# Fitting a nanobody to a RelE/ParE family toxin

A lone phenylalanine, set in a strand beside helices bearing aliphatic and acidic side chains, is the only aromatic residue in this binding site. The target is a type II toxin-antitoxin system RelE/ParE family toxin from Enterobacterales, and the binder is a 125-residue nanobody.

Target sequence: MNKPVEFAGTAVISLQDLEFFKAQFIVHAEAAKLIDSLLMRSVAAISQDPTRYRFNGILADKGIRIREWLDTENDYRCFYDDGDPASVNILLYASMKEDFEAALYRHSVIY

Starting nanobody: QVQLQESGGGLVQAGGSLRLSCAASGRSISDRAVGWYRQAPGKEREFVATISPVGARLYADSVKGRFTISRDNAKNTVYLQMNSLKPEDTAVYYCAAPPRVRGLLYMPQEEYAYWGQGTQVTVSS

Here is the predicted structure of the unmutated complex.
């Protein structure tokens, strides 16, 4: 049972930022492949069962119910909201090595 | 190598609905994102919606909740269901696809190599 997946504009911007950042270290075509794969795998996993992945604990301590899917092989995370019964809303992608709270705040995903 | 043909445009009263189709021929477009853009007279072409190969969707704020993008890969076709149409939706609607496999939902317009000829949508007040 696949739930429809929508992207917030912030999710698209964050993927572009990750691609540009990665392209400083590897050939851009390879960075593009990596980011395309990240999008494909995250959407497939989340749409199959949006409730399977945990709420982020730091955000939950602040009363914010945002789930995260992790790509531990490539060190990325995907923040999404599954509160809407009609669809899943992917909010932001980030490196697991960056301050995700700062990224979420900077993109106005949280206040 | 890929030819795109829009259809389904026309004249409709405000509040009405239309369904646009973007049929591809030559090669399959099932492996790439496909976008809809529109251009009103005297305005720049603007983004409407995109759909990824895996069905993830992105909408412009001005159409979210009213328009639905979908794809039927067996028919090599992408659709735009437009509900609750407003006069400001009046434009020529174009579908577009990149020249190579790319799953990213948004790309600058110059990254799209294949464009249809467009279909006119006119919403009367």
């Amino acid at each position: 049972m696949n739930k429809p997946v929508e992207f917030a504009g912030t999710a698209v911007i964050s993927l572009q930022d990750l691609e540009f950042f990665k392209a400083q270290f590897i050939v851009h075509a390879e960075a593009a492949k990596l980011i395309d794969s990240l999008l494909m795998r995250s959407v497939a996993a989340i749409s199959q069962d949006p409730t399977r992945y945990r709420f982020n604990g730091i955000l939950a301590d602040k009363g914010i119910r945002i789930r995260e899917w992790l790509d531990t092989e490539n060190d990325y995370r995907c923040f999404y909201d599954d509160g809407d019964p009609a669809s899943v809303n992917i909010l932001l992608y980030a490196s697991m090595k960056e301050d995700f709270e700062a990224a979420l705040y900077r993109h106005s995903v949280i206040y | 190598q890929v030819q795109l043909q829009e259809s389904g445009g026309g004249l409709v009263q405000a509040g009405g609905s239309l369904r646009l189709s973007c049929a591809a021929s030559g090669r399959s477009i099932s492996d790439r994102a496909v976008g809809w853009y529109r251009q009103a007279p005297g305005k720049e072409r603007e983004f409407v919606a995109t759909i990824s190969p895996v069905g993830a969707r992105l909408y412009a704020d001005s159409v979210k909740g009213r328009f639905t993008i979908s794809r039927d890969n067996a028919k090599n076709t992408v659709y735009l269901q437009m509900n609750s149409l407003k006069p400001e939706d009046t434009a020529v609607y174009y579908c577009a696809a990149p020249p190579r496999v790319r799953g990213l939902l948004y790309m600058p317009q110059e990254e799209y190599a294949y464009w249809g000829q467009g279909t006119q949508v006119t919403v009367s007040s």

Numbering is sequential along each chain and follows no antibody scheme. Every structure and effect described here is computed rather than measured. Each variant is built on the best design so far, the parent sequence, and compared with it.

## R57N

Problem: Would R57N help or hurt the predicted interaction?

Solution: It hurts badly. In the parent sequence, Arg57 of CDR2 forms backbone-to-backbone hydrogen bonds with target Val5 and Phe7. Asparagine has the same backbone groups, yet the variant finds no reliable placement, suggesting that the side chain matters too.

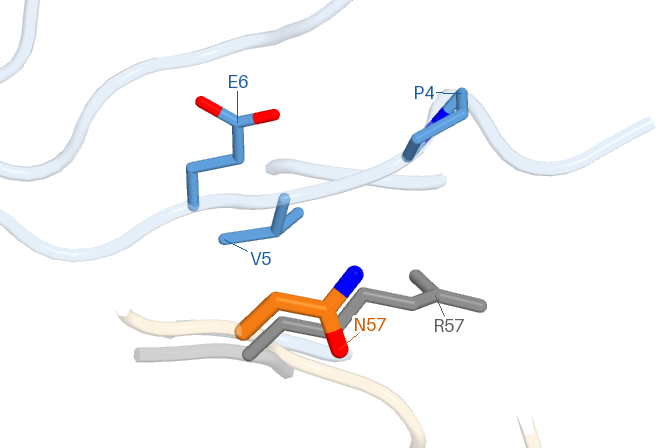
R57N, with the old side chain gray, the new one orange, and target Pro4, Val5 and Glu6 blue. Throughout, dashed lines are the polar contacts of just the one model drawn; a bond that most other predictions lack is treated as absent in the text.

## R102W

Problem: Should the R102W variant be expected to bind worse than the parent sequence?

Solution: Yes, far worse. Arg102 of CDR3 forms salt bridges with target Glu19 and Asp36 and rests against Ala32. With tryptophan, no convincing complex emerges, probably because a neutral ring cannot pair with those acids.

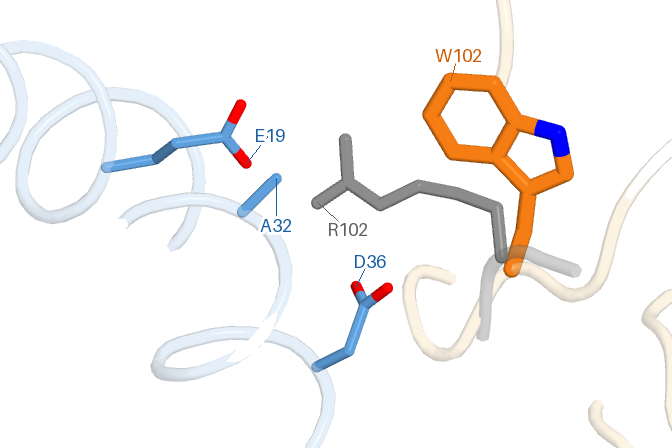
R102W beside target Glu19, Ala32 and Asp36.

## A33V/L58A

Problem: Suppose we introduce A33V/L58A. What happens to predicted binding?

Solution: It falls sharply. Binder Leu58 lies against target Phe7 and Val12, while Ala33 of CDR1 has no steady contact. The variant's placement is uncertain, and either lost hydrophobic packing or a disturbed CDR1 could be responsible.

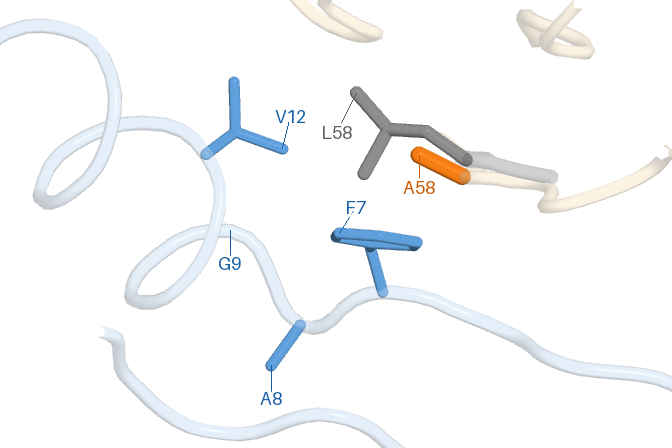
L58A beside target Phe7, Ala8, Gly9 and Val12.

## L58R/R102D

Problem: Does L58R/R102D help or hurt the modelled interaction?

Solution: It hurts greatly, leaving no dependable pose. One substitution puts a charge where leucine met target Phe7 and Val12; the other puts an acid where arginine paired with target Glu19 and Asp36. Both look unfavorable, but their effects cannot be separated.

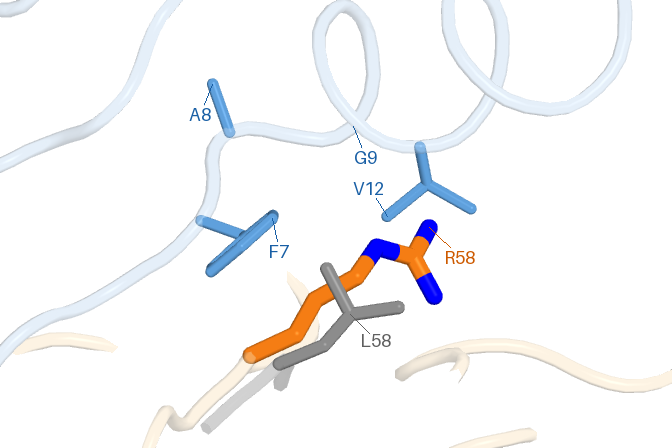
L58R near target Phe7, Gly9 and Val12.

## L105R

Problem: Is L105R predicted to bind worse than the parent sequence?

Solution: Yes, much worse. Leu105 of CDR3 sits against target Phe7, and with arginine the nanobody has no settled position. The aromatic ring plausibly prefers a nonpolar neighbor to a charged one.

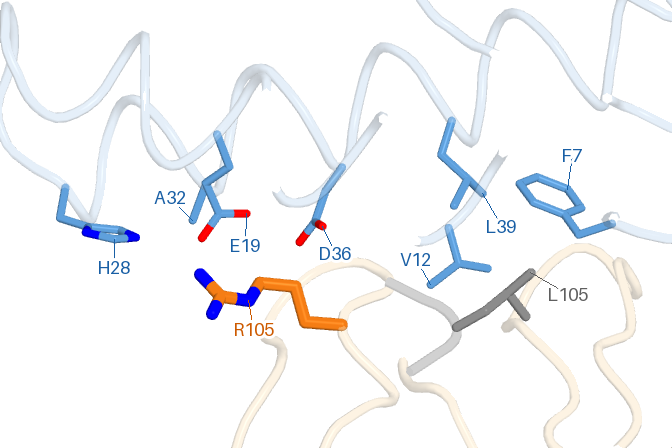
L105R laid onto the earlier design's pose, with target residues including Phe7, Val12 and Leu39.

## R32K/A33P/V54I

Problem: If we introduce R32K/A33P/V54I, what happens to computed binding?

Solution: It drops steeply, and the pose becomes unreliable. Of the original binder residues, only Val54 has steady contacts, with target Met40 and Val43. Proline might distort CDR1, but this variant isolates no cause.

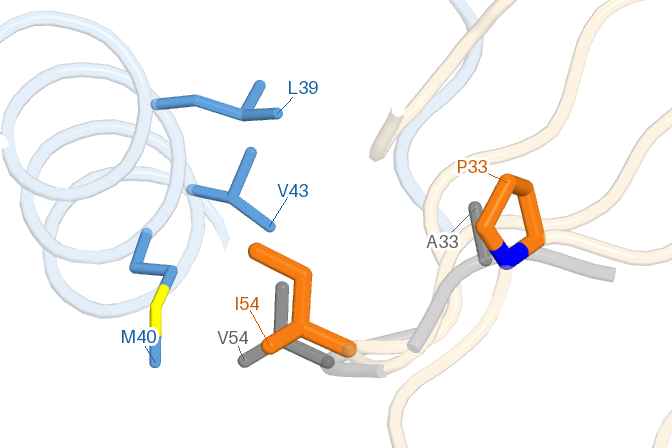
V54I and A33P, with target Leu39, Met40 and Val43.

## S52N/L58M/V101A

Problem: Would S52N/L58M/V101A help or hurt the predicted interaction?

Solution: It helps greatly, and this variant becomes the parent sequence. Binder Met58 lies against target Gly9 and Val12, where leucine met Phe7 and Val12. Binder positions 52 and 101 only graze target Leu39 and Asp36, respectively, before and after. Flexible methionine may fit this surface better, but these modest changes neither explain so large a gain nor single out a substitution.

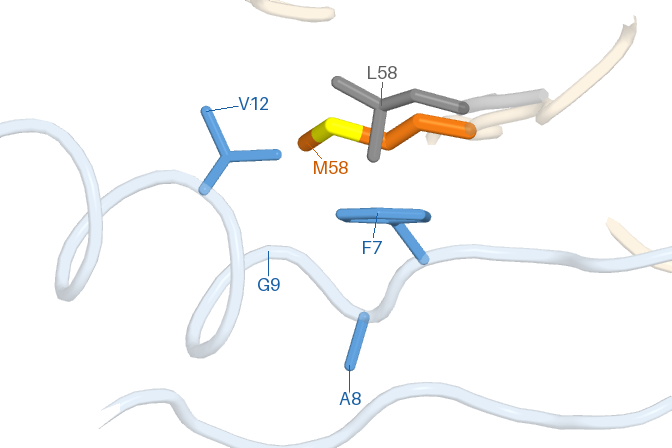
L58M beside target Phe7, Ala8, Gly9 and Val12.

## P99S/Y106G

Problem: Should we expect P99S/Y106G to bind worse than the parent sequence?

Solution: No, about the same, and it is not kept. Binder Tyr106 has a backbone hydrogen bond to target Gln16, whereas glycine only brushes Val12 and Gln16. Binder Met58 also loses target Gly9, and position 99 has no steady contact either way. The lost contacts appear dispensable here.

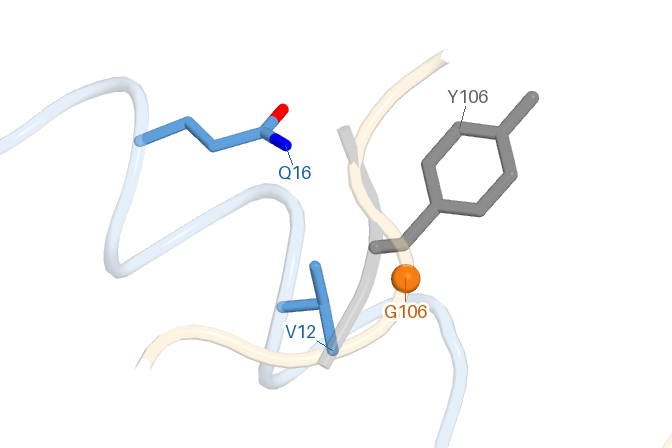
Y106G beside target Val12 and Gln16.

## R57H

Problem: What happens to predicted binding when we introduce R57H?

Solution: It decreases sharply. Histidine keeps the backbone bonds to target Val5 and Phe7 and adds contact with Glu6, while binder Ala56 gains target Val5. However, binder Tyr59 loses Glu6 and Met58 loses Gly9. Backbone pairing is evidently insufficient; arginine's charge near target Glu6 may contribute.

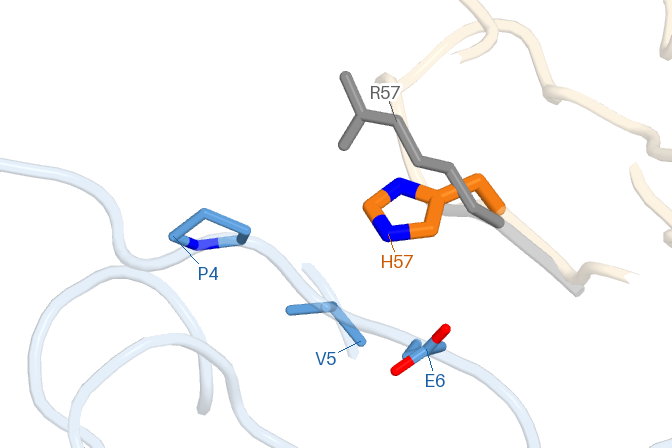
R57H beside target Pro4, Val5 and Glu6.

## G103L

Problem: Would G103L help or hurt the computed interaction?

Solution: It helps, and is carried forward. Gly103 of CDR3 offers only a backbone hydrogen bond to target Asp36. Leucine keeps that bond and nestles against target Asp36, Leu39 and Met40. Covering this largely hydrophobic stretch of helix probably accounts for the gain.

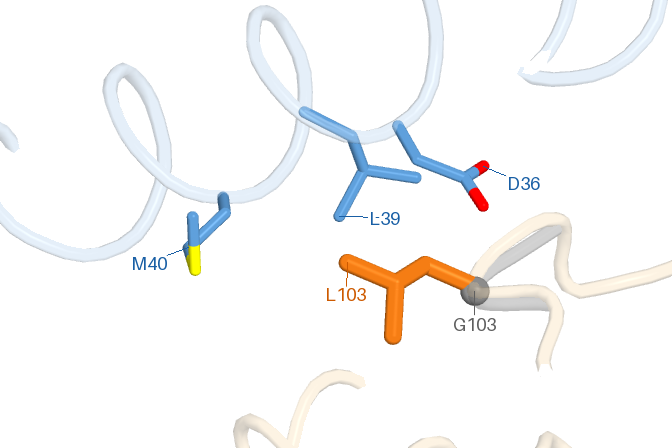
G103L beside target Asp36, Leu39 and Met40.

## Y59F/L104S

Problem: Is Y59F/L104S expected to bind worse than the parent sequence?

Solution: No, about the same, so the parent sequence stays. Binder Phe59 meets target Glu6 as tyrosine did. Ser104 gives up leucine's contact with target Leu15 and merely skims Asp36 and Leu39. Binder Val54 loses target Met40 and Tyr106 its bond to Gln16, but binder Leu105 and Met107 gain target Val12 and Gly9, respectively, perhaps compensating.

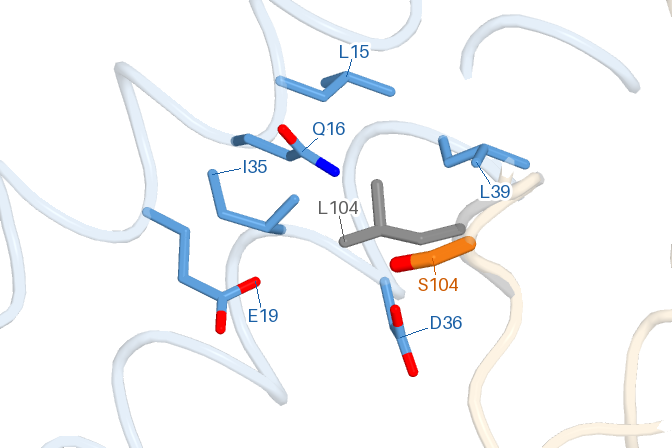
L104S with target residues including Leu15, Asp36 and Leu39.

## M107R/P108R

Problem: Suppose we make M107R/P108R. What happens to modelled binding?

Solution: It increases, and both substitutions join the parent sequence. The old CDR3 residues only graze target Gln16, and neither arginine makes a steady contact. Binder Val54 loses target Met40, and Tyr106 its bond to target Gln16. The contacts do not explain the gain; longer-range attraction to the site's acids is one possibility.

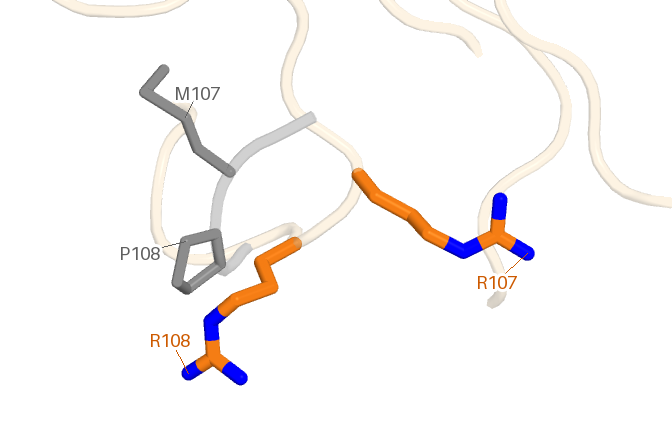
M107R/P108R, with the old binder laid onto the new pose and no target residue close enough to draw.

## R57S/R102K/E111A

Problem: Does R57S/R102K/E111A help or hurt the predicted interaction?

Solution: It hurts severely. Binder Lys102 keeps the salt bridge to target Glu19 but loses arginine's hold on Asp36 and Ala32. Ser57 retains the backbone pairing. Ala111 loses glutamate's faint touch on target Gln16, which binder Leu104 now contacts. Lysine may span two acids less well than arginine, though losing Arg57 could also be costly.

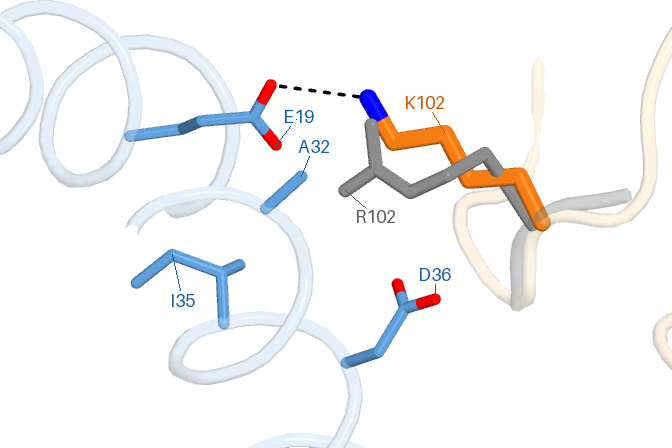
R102K beside target Glu19, Ala32, Ile35 and Asp36.

## R102S/L104V

Problem: Is R102S/L104V predicted to bind worse than the parent sequence?

Solution: Yes, far worse, with no trustworthy pose. Serine cannot reproduce arginine's salt bridges to target Glu19 and Asp36, and valine shortens the side chain that reached target Leu15. Earlier variants make the loss of Arg102 the likelier cause, though it is not isolated here.

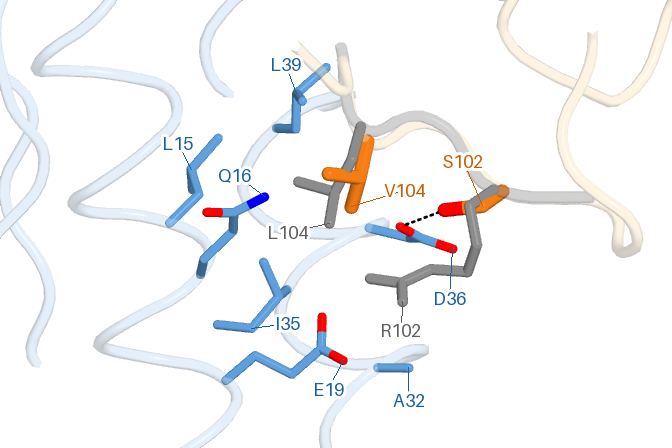
R102S/L104V with target residues including Leu15, Glu19 and Asp36.

## V54I/M58A/P98T

Problem: If we introduce V54I/M58A/P98T, what happens to predicted binding?

Solution: It stays about level, and the variant is set aside. Binder Ile54 keeps target Val43 and adds Leu39, which binder Leu103 loses. Ala58 keeps target Phe7 but loses Val12, while position 98 still has no steady contact. Binder Leu105 and Arg107 now reach target Val12, and Arg107 also Gly9, possibly offsetting the loss. Tolerating Ile54 and Ala58 casts suspicion on the earlier Ala33 substitutions, although the parent sequence has since changed.

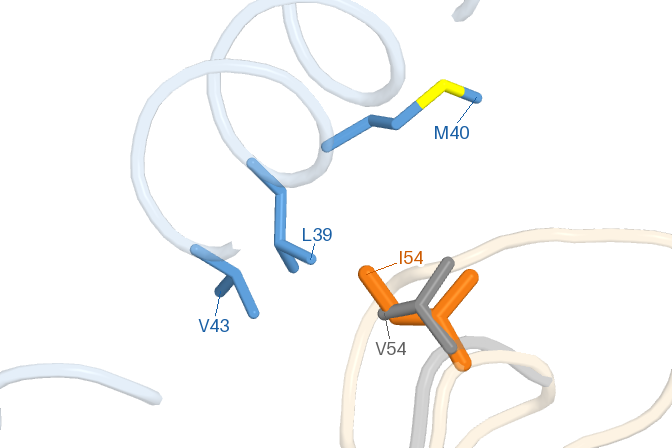
V54I beside target Leu39, Met40 and Val43.

## A56D/R102N

Problem: Would A56D/R102N help or hurt the modelled interaction?

Solution: It hurts greatly, and no clear docking arrangement remains. Aspartate brings charge to where binder Ala56 touched target Phe7, and asparagine removes the charge that paired with target Glu19 and Asp36. Either could be damaging.

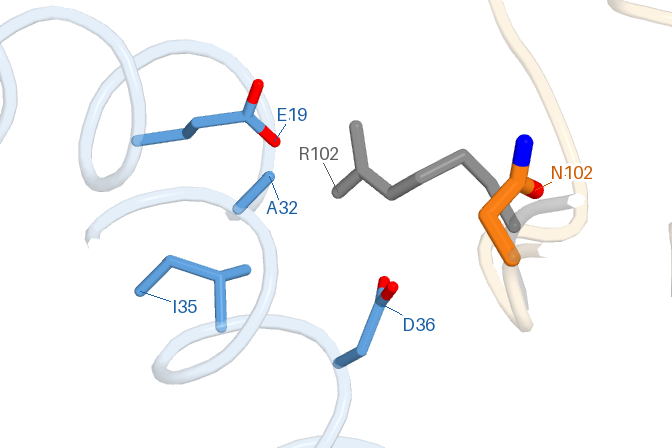
R102N beside target Glu19, Ala32, Ile35 and Asp36.

## What this target wants

The best design carries S52N/L58M/V101A/G103L/M107R/P108R. Its interface is confidently modelled, and it is predicted to bind far better than the starting nanobody.

Final sequence: QVQLQESGGGLVQAGGSLRLSCAASGRSISDRAVGWYRQAPGKEREFVATINPVGARMYADSVKGRFTISRDNAKNTVYLQMNSLKPEDTAVYYCAAPPRARLLLYRRQEEYAYWGQGTQVTVSS

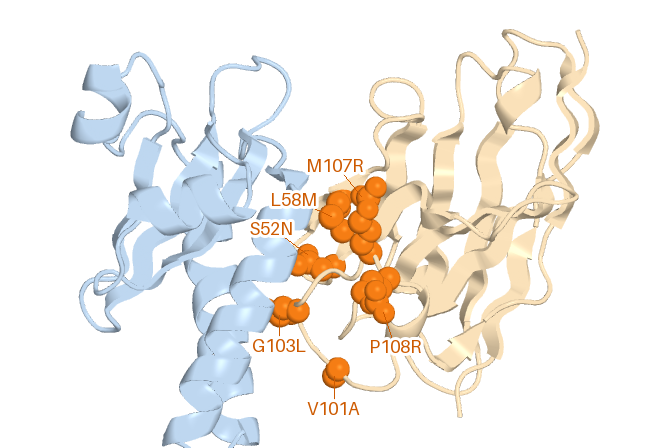
The final complex, with the target pale blue, the binder pale orange, and side chains that differ from the start as orange spheres.

The predictions favor two binder arginines. Arg57 pairs its backbone with target Val5 and Phe7, and Arg102 bridges target Glu19 and Asp36. Every variant replacing either fares far worse.

Around them, the predictions favor nonpolar side chains: binder Ala56, Met58 and Leu105 around target Phe7, Val54 against target Val43, and Leu103 over target Leu39 and Met40. They also favor Asn52, Met58 and Ala101 as a group, and Arg107 and Arg108 as a pair. Binder positions 54, 58, 59, 104 and 106 accept some change, at least in certain combinations.

On this computed evidence, avoid replacing Arg57 or Arg102, avoid putting charge into the cluster around target Phe7, and treat substitutions at binder Ala33 with caution.